# Reading a minibinder interface on RPABC3

The target is RPABC3 from Nosematidae, a subunit shared by DNA-directed RNA polymerases I, II and III.

Target sequence: MILLNKKMVVSDIDKEGKLYSNVSRAYLKADDSTEIVLDYHSILLRISKDDVLYLQLFEGEEKVECEYQMNGMVYKIEDLDGRVEVWISFGGLLMIQKIAKDQIVGLNDRSRVSLAISKV

Starting minibinder, 89 residues: MLINFLLIEIDGKKKALHIYEDKGKIKVALSLNDDSDEEATKEEAEKVLAKLKKIKKKLENGEELEEPPYDDESVQDAIDELEEFIEKQ

Predicted starting complex, target first:
């Protein structure tokens, strides 16, 4: 089941410094006010501020055609005034998705998910 | 292609475990906060494997999760991938 399917713009990368070699933190924004903070492998995915990315978040571990894919688990969902924060771990790499509550369909705590990323 | 990633503590230091598939081969690297990106030695991989097995046992026993937490499937996949890497060394 597709949980997110959006073009997002990289607003910043590593603005608070790096914690680990070859891991970067990207800050992503969409036109619909969806925001994502994403830790990723900076050697395998080469992106810069202002790049436009196509993100697919879906349930399961199916491999899809993309430049970069990670498998993980939703581990926390918090309600924030009509928006939700969805916290996902990809083997310890963090993703926080802030999204409108009505765009969350079928997503539960401990759901297994995949994130696929391509540059546009 | 990165096929697995885990943040793991080895000898009191947090390291990033990176497992890659490249031309059909499993490759394993351990990274620190500095820019070292060298492939793990067999000895380093064996130490990581032992730690992953301890983590797996903790997960099976319902012990406290780190944040971000490990999922048991990713840990088991890493164990299997490390065993393959070590066997081919």
């Amino acid at each position: 089941m597709i949980l997110l399917n959006k073009k997002m713009v990289v607003s910043d990368i590593d603005k608070e410094g790096k914690l680990y070699s070859n891991v970067s933190r990207a800050y992503l924004k969409a036109d619909d006010s969806t925001e994502i903070v994403l830790d990723y492998h900076s050697i395998l995915l080469r992106i810069s501020k202002d790049d436009v990315l196509y993100l697919q978040l879906f349930e399961g571990e199916e491999k899809v055609e993309c430049e970069y894919q990670m498998n993980g688990m939703v581990y926390k969902i918090e309600d924030l005034d009509g928006r939700v924060e969805v916290w996902i771990s990809f083997g310890g790499l963090l993703m926080i998705q802030k999204i409108a509550k009505d765009q969350i369909v079928g997503l539960n705590d401990r759901s297994r998910v995949s994130l696929a990323i391509s540059k546009v | 292609m990165l096929i697995n990633f885990l943040l793991i503590e080895i000898d009191g230091k947090k390291k990033a475990l990176h497992i890659y598939e490249d031309k059909g081969k499993i490759k394993v690297a351990l990274s620190l906060n500095d820019d070292s990106d060298e492939e793990a030695t067999k000895e380093e991989a064996e130490k990581v494997l032992a730690k992953l097995k301890k983590i797996k046992k903790k997960l099976e026993n319902g012990e406290e999760l780190e944040e971000p937490p490990y999922d048991d499937e990713s840990v088991q996949d890493a164990i299997d991938e490390l065993e393959e890497f070590i066997e081919k060394q």

The target site combines strand residues, including H41, Y68, M70, Y75, L93 and R112, with loops around K18 to N22, I43 to L44 and G91 to G92. All structures and outcomes here are computed, and none has been checked by experiment. Each variant mutates the binder and is compared with the best design so far.

## 1. Positions 6 and 37

Q: Binder L6, in the first strand, grazes target G91, while loop residue D37 hydrogen-bonds to target N22. What does L6->I + D37->L do?

A: The pair is predicted to stabilize the complex and is carried forward. I6 still only grazes G91, but L37 packs against target I43. That nonpolar contact may outweigh the lost hydrogen bond, though neither mutation is tested alone.

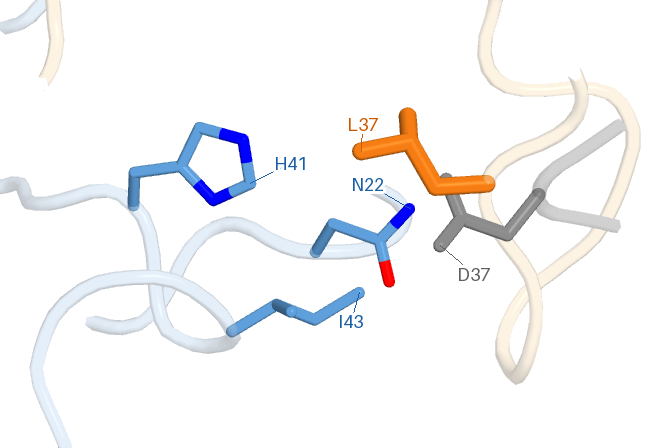
D37->L beside target N22, H41 and I43, with the old side chain gray, the new one orange and target residues blue. Only one of the repeated predictions is pictured each time, with dashes for its possible hydrogen bonds; the discussion ignores those that don't recur across predictions.

## 2. Positions 36, 71 and 74

Q: Binder loop residue D71 packs against target M73 and forms a salt bridge with R112. Binder S36 and S74 brush target N22 and R112, respectively. How does S36->E + D71->E + S74->D fare?

A: It comes out behind in the prediction and is dropped. The binder has no reliable placement, so new contacts cannot be read. Lengthening D71 might disturb its salt bridge, but the cause is unresolved.

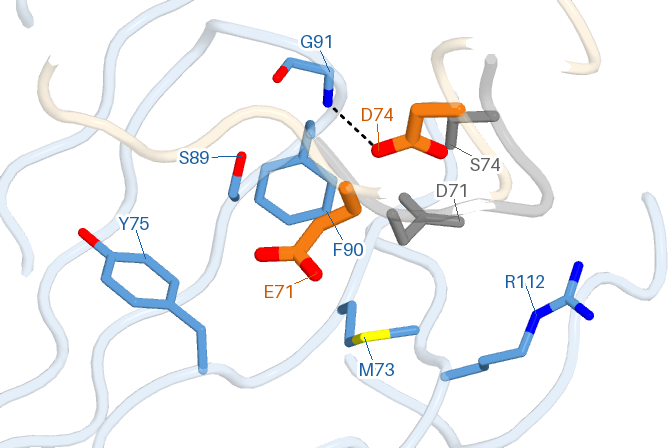
D71->E and S74->D with target M73, Y75 and R112.

## 3. Positions 31 and 68

Q: In the binder's loops, S31 hydrogen-bonds to target N22, and P68 rests against target Y75, S89, G92 and L94. What follows from S31->T + P68->S?

A: The mutations are predicted to be damaging and are discarded. The binding arrangement becomes uncertain. Serine lacks proline's rigid, nonpolar ring, which makes position 68 a plausible but unproven cause.

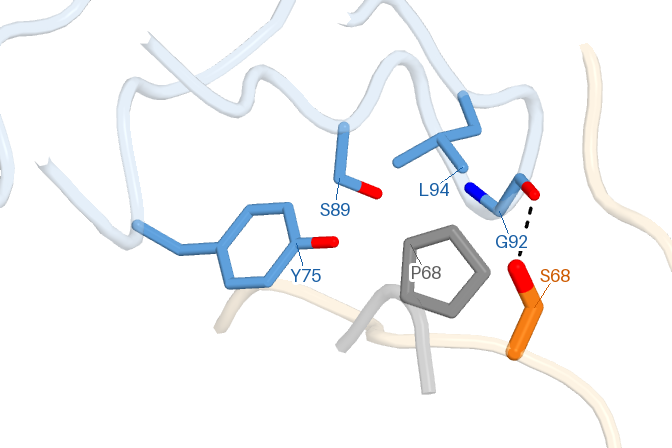
P68->S among target Y75, S89, G92 and L94.

## 4. Positions 2, 21 and 31

Q: Binder L2 lightly touches target Q69 and M70, binder E21 pairs with target K63, and binder S31 hydrogen-bonds to target N22. What about L2->N + E21->K + S31->E?

A: The prediction is essentially unchanged, and the variant is not kept. Binder N2 hydrogen-bonds to target N71, and binder E31 to target S21 and N22, but K21 has no steady partner. The gains may offset the lost salt bridge.

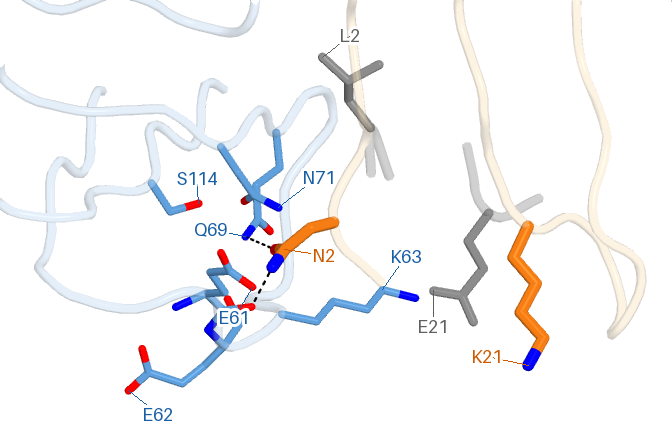
L2->N and E21->K near target K63, Q69 and N71, with the old binder laid onto the new pose.

## 5. Positions 34, 64 and 69

Q: Binder D34 skims target S21 and N22, and binder E64 forms a salt bridge with target R110. Binder P69 packs against target Y75, its backbone bonded to S89. How do these loops take D34->E + E64->M + P69->D?

A: This set is predicted to destabilize the complex and is left behind. No dependable docked structure emerges. Losing the charge pair or the proline ring could each be responsible.

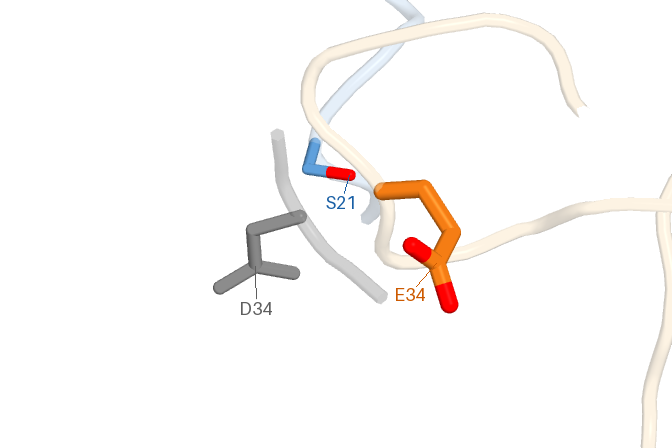
D34->E beside target S21.

## 6. Position 33

Q: Binder loop residue N33 makes only glancing contact with target S21. What happens with N33->D?

A: It is predicted to be tolerated, with no gain, so N33 stays. D33 is just as peripheral, and binder Y70 loses its packing against target G91. The added charge apparently finds no partner.

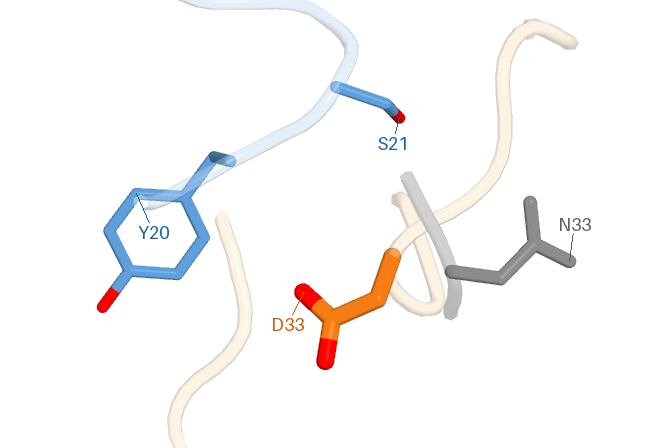
N33->D near target Y20 and S21.

## 7. Position 16

Q: Binder A16, in the second strand, has no lasting target contact. What does A16->L bring?

A: It is predicted to be advantageous and is adopted. L16 reaches target V23, H41 and L93, probably filling a largely nonpolar space that alanine leaves open. The gain comes even though binder L37 slips off target I43.

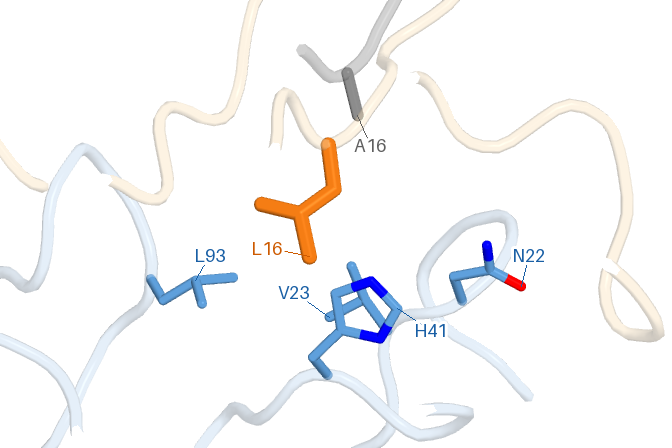
A16->L with target N22, V23, H41 and L93.

## 8. Position 73

Q: Binder E73, in the second helix, packs against target R112 and forms a salt bridge with it, but also lies near the like-charged target E61. How does E73->F compare?

A: The variant falls behind in the prediction, so glutamate remains. F73 still packs against R112, but the salt bridge disappears, as does the one from binder D71. Pairing with the arginine seems worth more than relieving repulsion from E61.

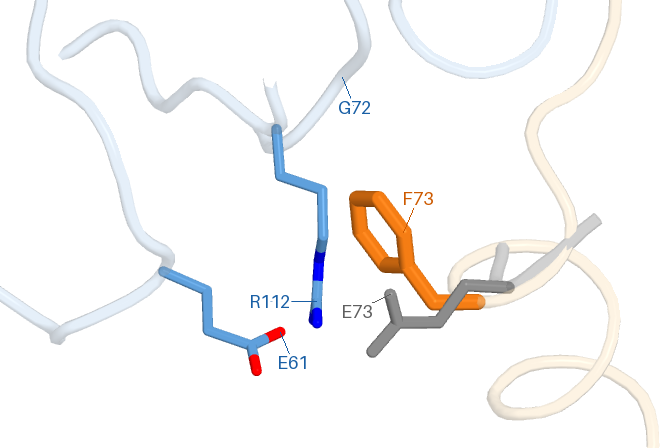
E73->F near target E61 and R112.

## 9. Positions 2 and 32

Q: Binder L2 now packs against target Q69, and loop residue L32 grazes target S21. What is the effect of L2->N + L32->K?

A: The pair comes out far ahead in the prediction and is retained. Binder N2 hydrogen-bonds to the backbone of target E61, K32 still just grazes S21, and binder L16 adds contact with target N22. These modest shifts do not explain so large a gain. L2->N also appears in the neutral variant 4, so it cannot simply take the credit.

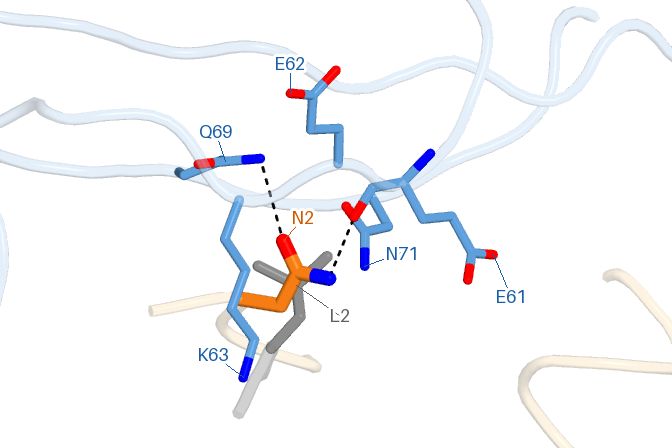
L2->N near target E61, Q69 and N71.

## 10. Positions 29 and 33

Q: Binder A29, in the third strand, has no steady target partner, while the backbone of binder N33 bonds to target N22. Where does A29->H + N33->D land?

A: It finishes level in the prediction and is set aside. H29 also finds no partner, and the backbone bond from position 33 moves to target S21. Binder D35 gains a salt bridge with target K18 as binder D34 leaves it, suggesting that the loop merely trades contacts.

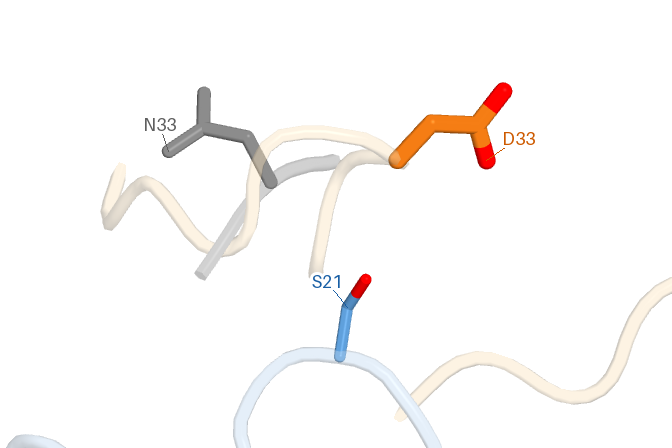
N33->D beside target S21.

## 11. Positions 18, 33 and 74

Q: Binder H18, in the second strand, packs against target L44. Binder N33 has its backbone bond to target N22, and binder S74 brushes target R112. What comes of H18->A + N33->D + S74->D?

A: The combination is predicted to stabilize the complex and becomes the best design so far. D74 forms a salt bridge with R112 despite target E61 nearby, while A18 and D33 hardly contact the target. Binder M1 gains backbone hydrogen bonds with target E67 and Q69, as in strand pairing. Either gain could contribute, but S74->D is also part of the losing variant 2, so any benefit may depend on context.

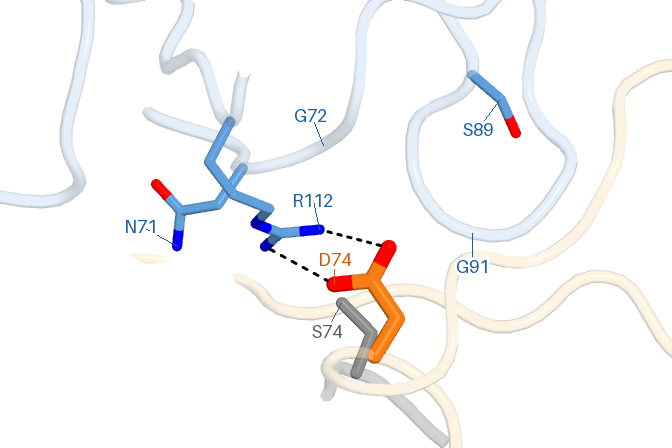
S74->D with target N71, G72 and R112.

## 12. Position 70

Q: Binder loop residue Y70 lies against target G91. How does Y70->L do?

A: The swap is predicted to be tolerated without improving anything, and tyrosine stays. L70 covers the same glycine, so this contact appears not to need an aromatic ring.

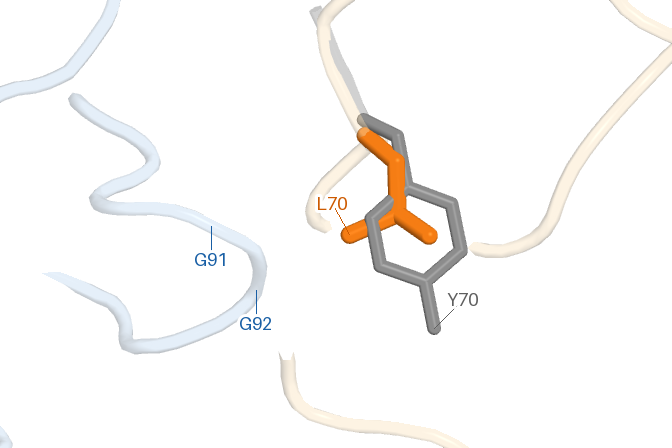
Y70->L beside target G91 and G92.

## 13. Position 35

Q: Binder loop residue D35 forms a salt bridge with target K18 and hydrogen bonds with target N22. What does D35->S change?

A: The predicted outcome hardly moves, and the mutation is not adopted. S35 only skims target I43, but binder D34 takes over the salt bridge and the backbone of binder D33 bonds to N22. The neighbors seem to compensate.

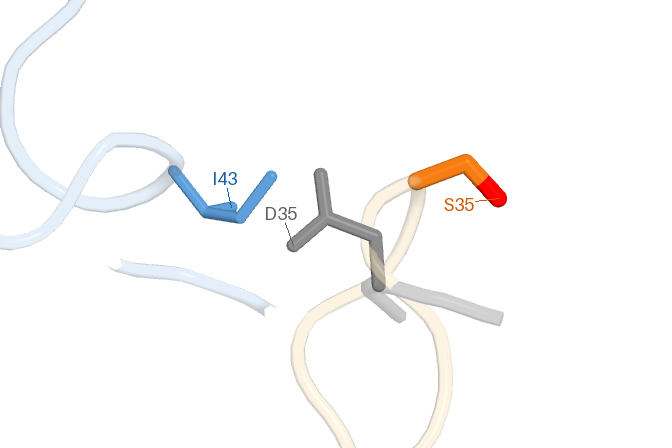
D35->S near target I43, with the old binder laid onto the new pose.

## 14. Positions 5 and 16

Q: On the binder's strands, F5 packs against target H41, Y68, M70 and L93, and L16 against target N22, V23, H41 and L93. What is the result of F5->L + L16->Y?

A: It is predicted to be severely damaging and is rejected. L5 no longer reaches Y68 or M70, Y16 loses N22, and binder N2 and N4 lose their hydrogen bonds to target N71. Leucine may underfill the space while tyrosine crowds its neighbors, but the effects cannot be separated.

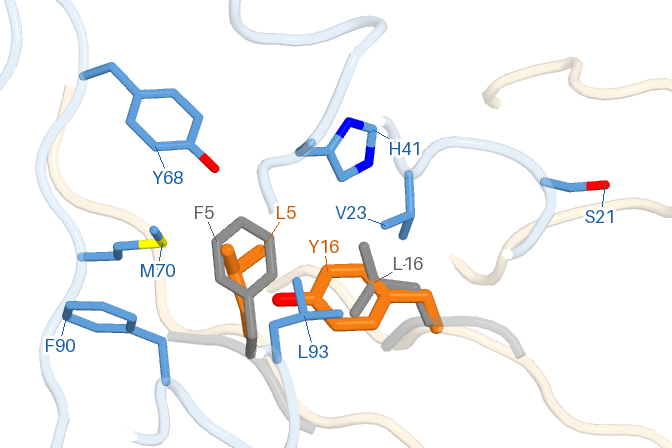
F5->L and L16->Y with target V23, H41, Y68, M70 and L93.

## 15. Positions 18, 20 and 67

Q: Binder A18 grazes target H41, binder Y20 packs against target L44, and binder E67 rests on and hydrogen-bonds to target Y75. How does A18->Q + Y20->V + E67->L turn out?

A: Neither side comes out ahead in the prediction, so the earlier residues remain. Q18 hydrogen-bonds to target N22 and H41, V20 keeps the L44 contact, and L67 loses hold of Y75. Gains and losses may cancel.

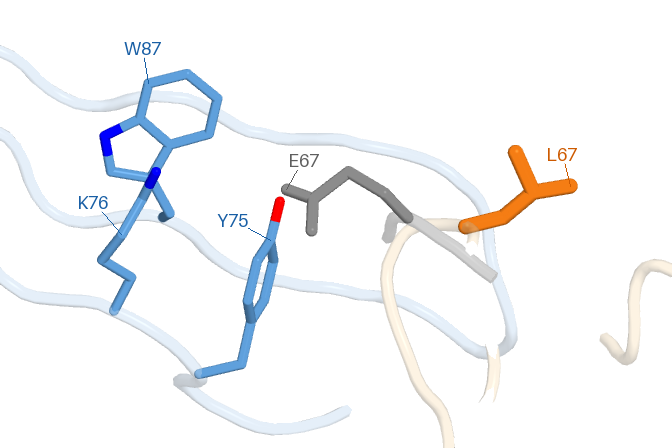
E67->L near target Y75, K76 and W87.

## 16. Positions 5, 37 and 74

Q: Binder F5 sits among target H41, Y68, M70 and L93, binder L37 packs against target I43 and L44, and binder D74 pairs with target R112. What does F5->K + L37->I + D74->A do?

A: It is predicted to destabilize the complex greatly and is not kept. I37 preserves its packing, but A74 loses the salt bridge. K5 leaves H41, M70 and L93, lying against target L44 and Y68 and bonding to the backbone of Q69. Binder M1 also loses its strand pairing. A charged side chain probably suits this nonpolar patch poorly, although position 74 may share the blame.

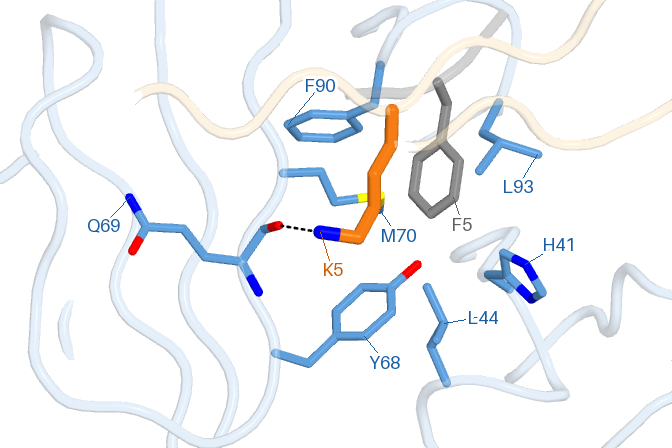
F5->K with target H41, L44, Y68, Q69, M70 and L93.

## What this target favors

The overall best is variant 11, carrying L2->N + L6->I + A16->L + H18->A + L32->K + N33->D + D37->L + S74->D. It comes out far ahead of the start in the prediction, with a confidently modelled interface.

Final sequence: MNINFILIEIDGKKKLLAIYEDKGKIKVALSKDDDSLEEATKEEAEKVLAKLKKIKKKLENGEELEEPPYDDEDVQDAIDELEEFIEKQ

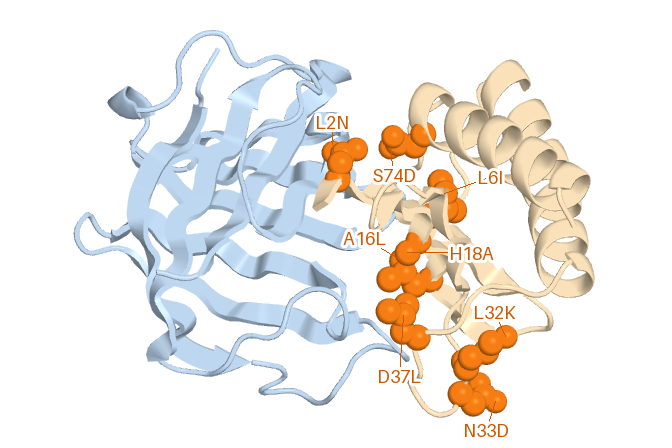
The final complex, with the target pale blue, the binder pale orange and side chains that differ from the start as orange spheres.

The predictions favor nonpolar coverage around target H41 and L93, with phenylalanine at binder position 5 and leucine at 16. Leucine at 16 is the only gain isolated by a single mutation. Binder L37 adds packing on target I43 and L44, while the first strand pairs its backbone with target E67, Q69 and G91.

They also favor keeping binder P68 and P69 against target Y75, and acidic side chains at binder positions 71, 73 and 74 around target R112. Binder positions 33, 35 and 70 accept the substitutions tried.

The changes to avoid, in these models, are removing the charge at binder 73 and, on the weaker evidence of combined mutations, replacing F5 or either proline.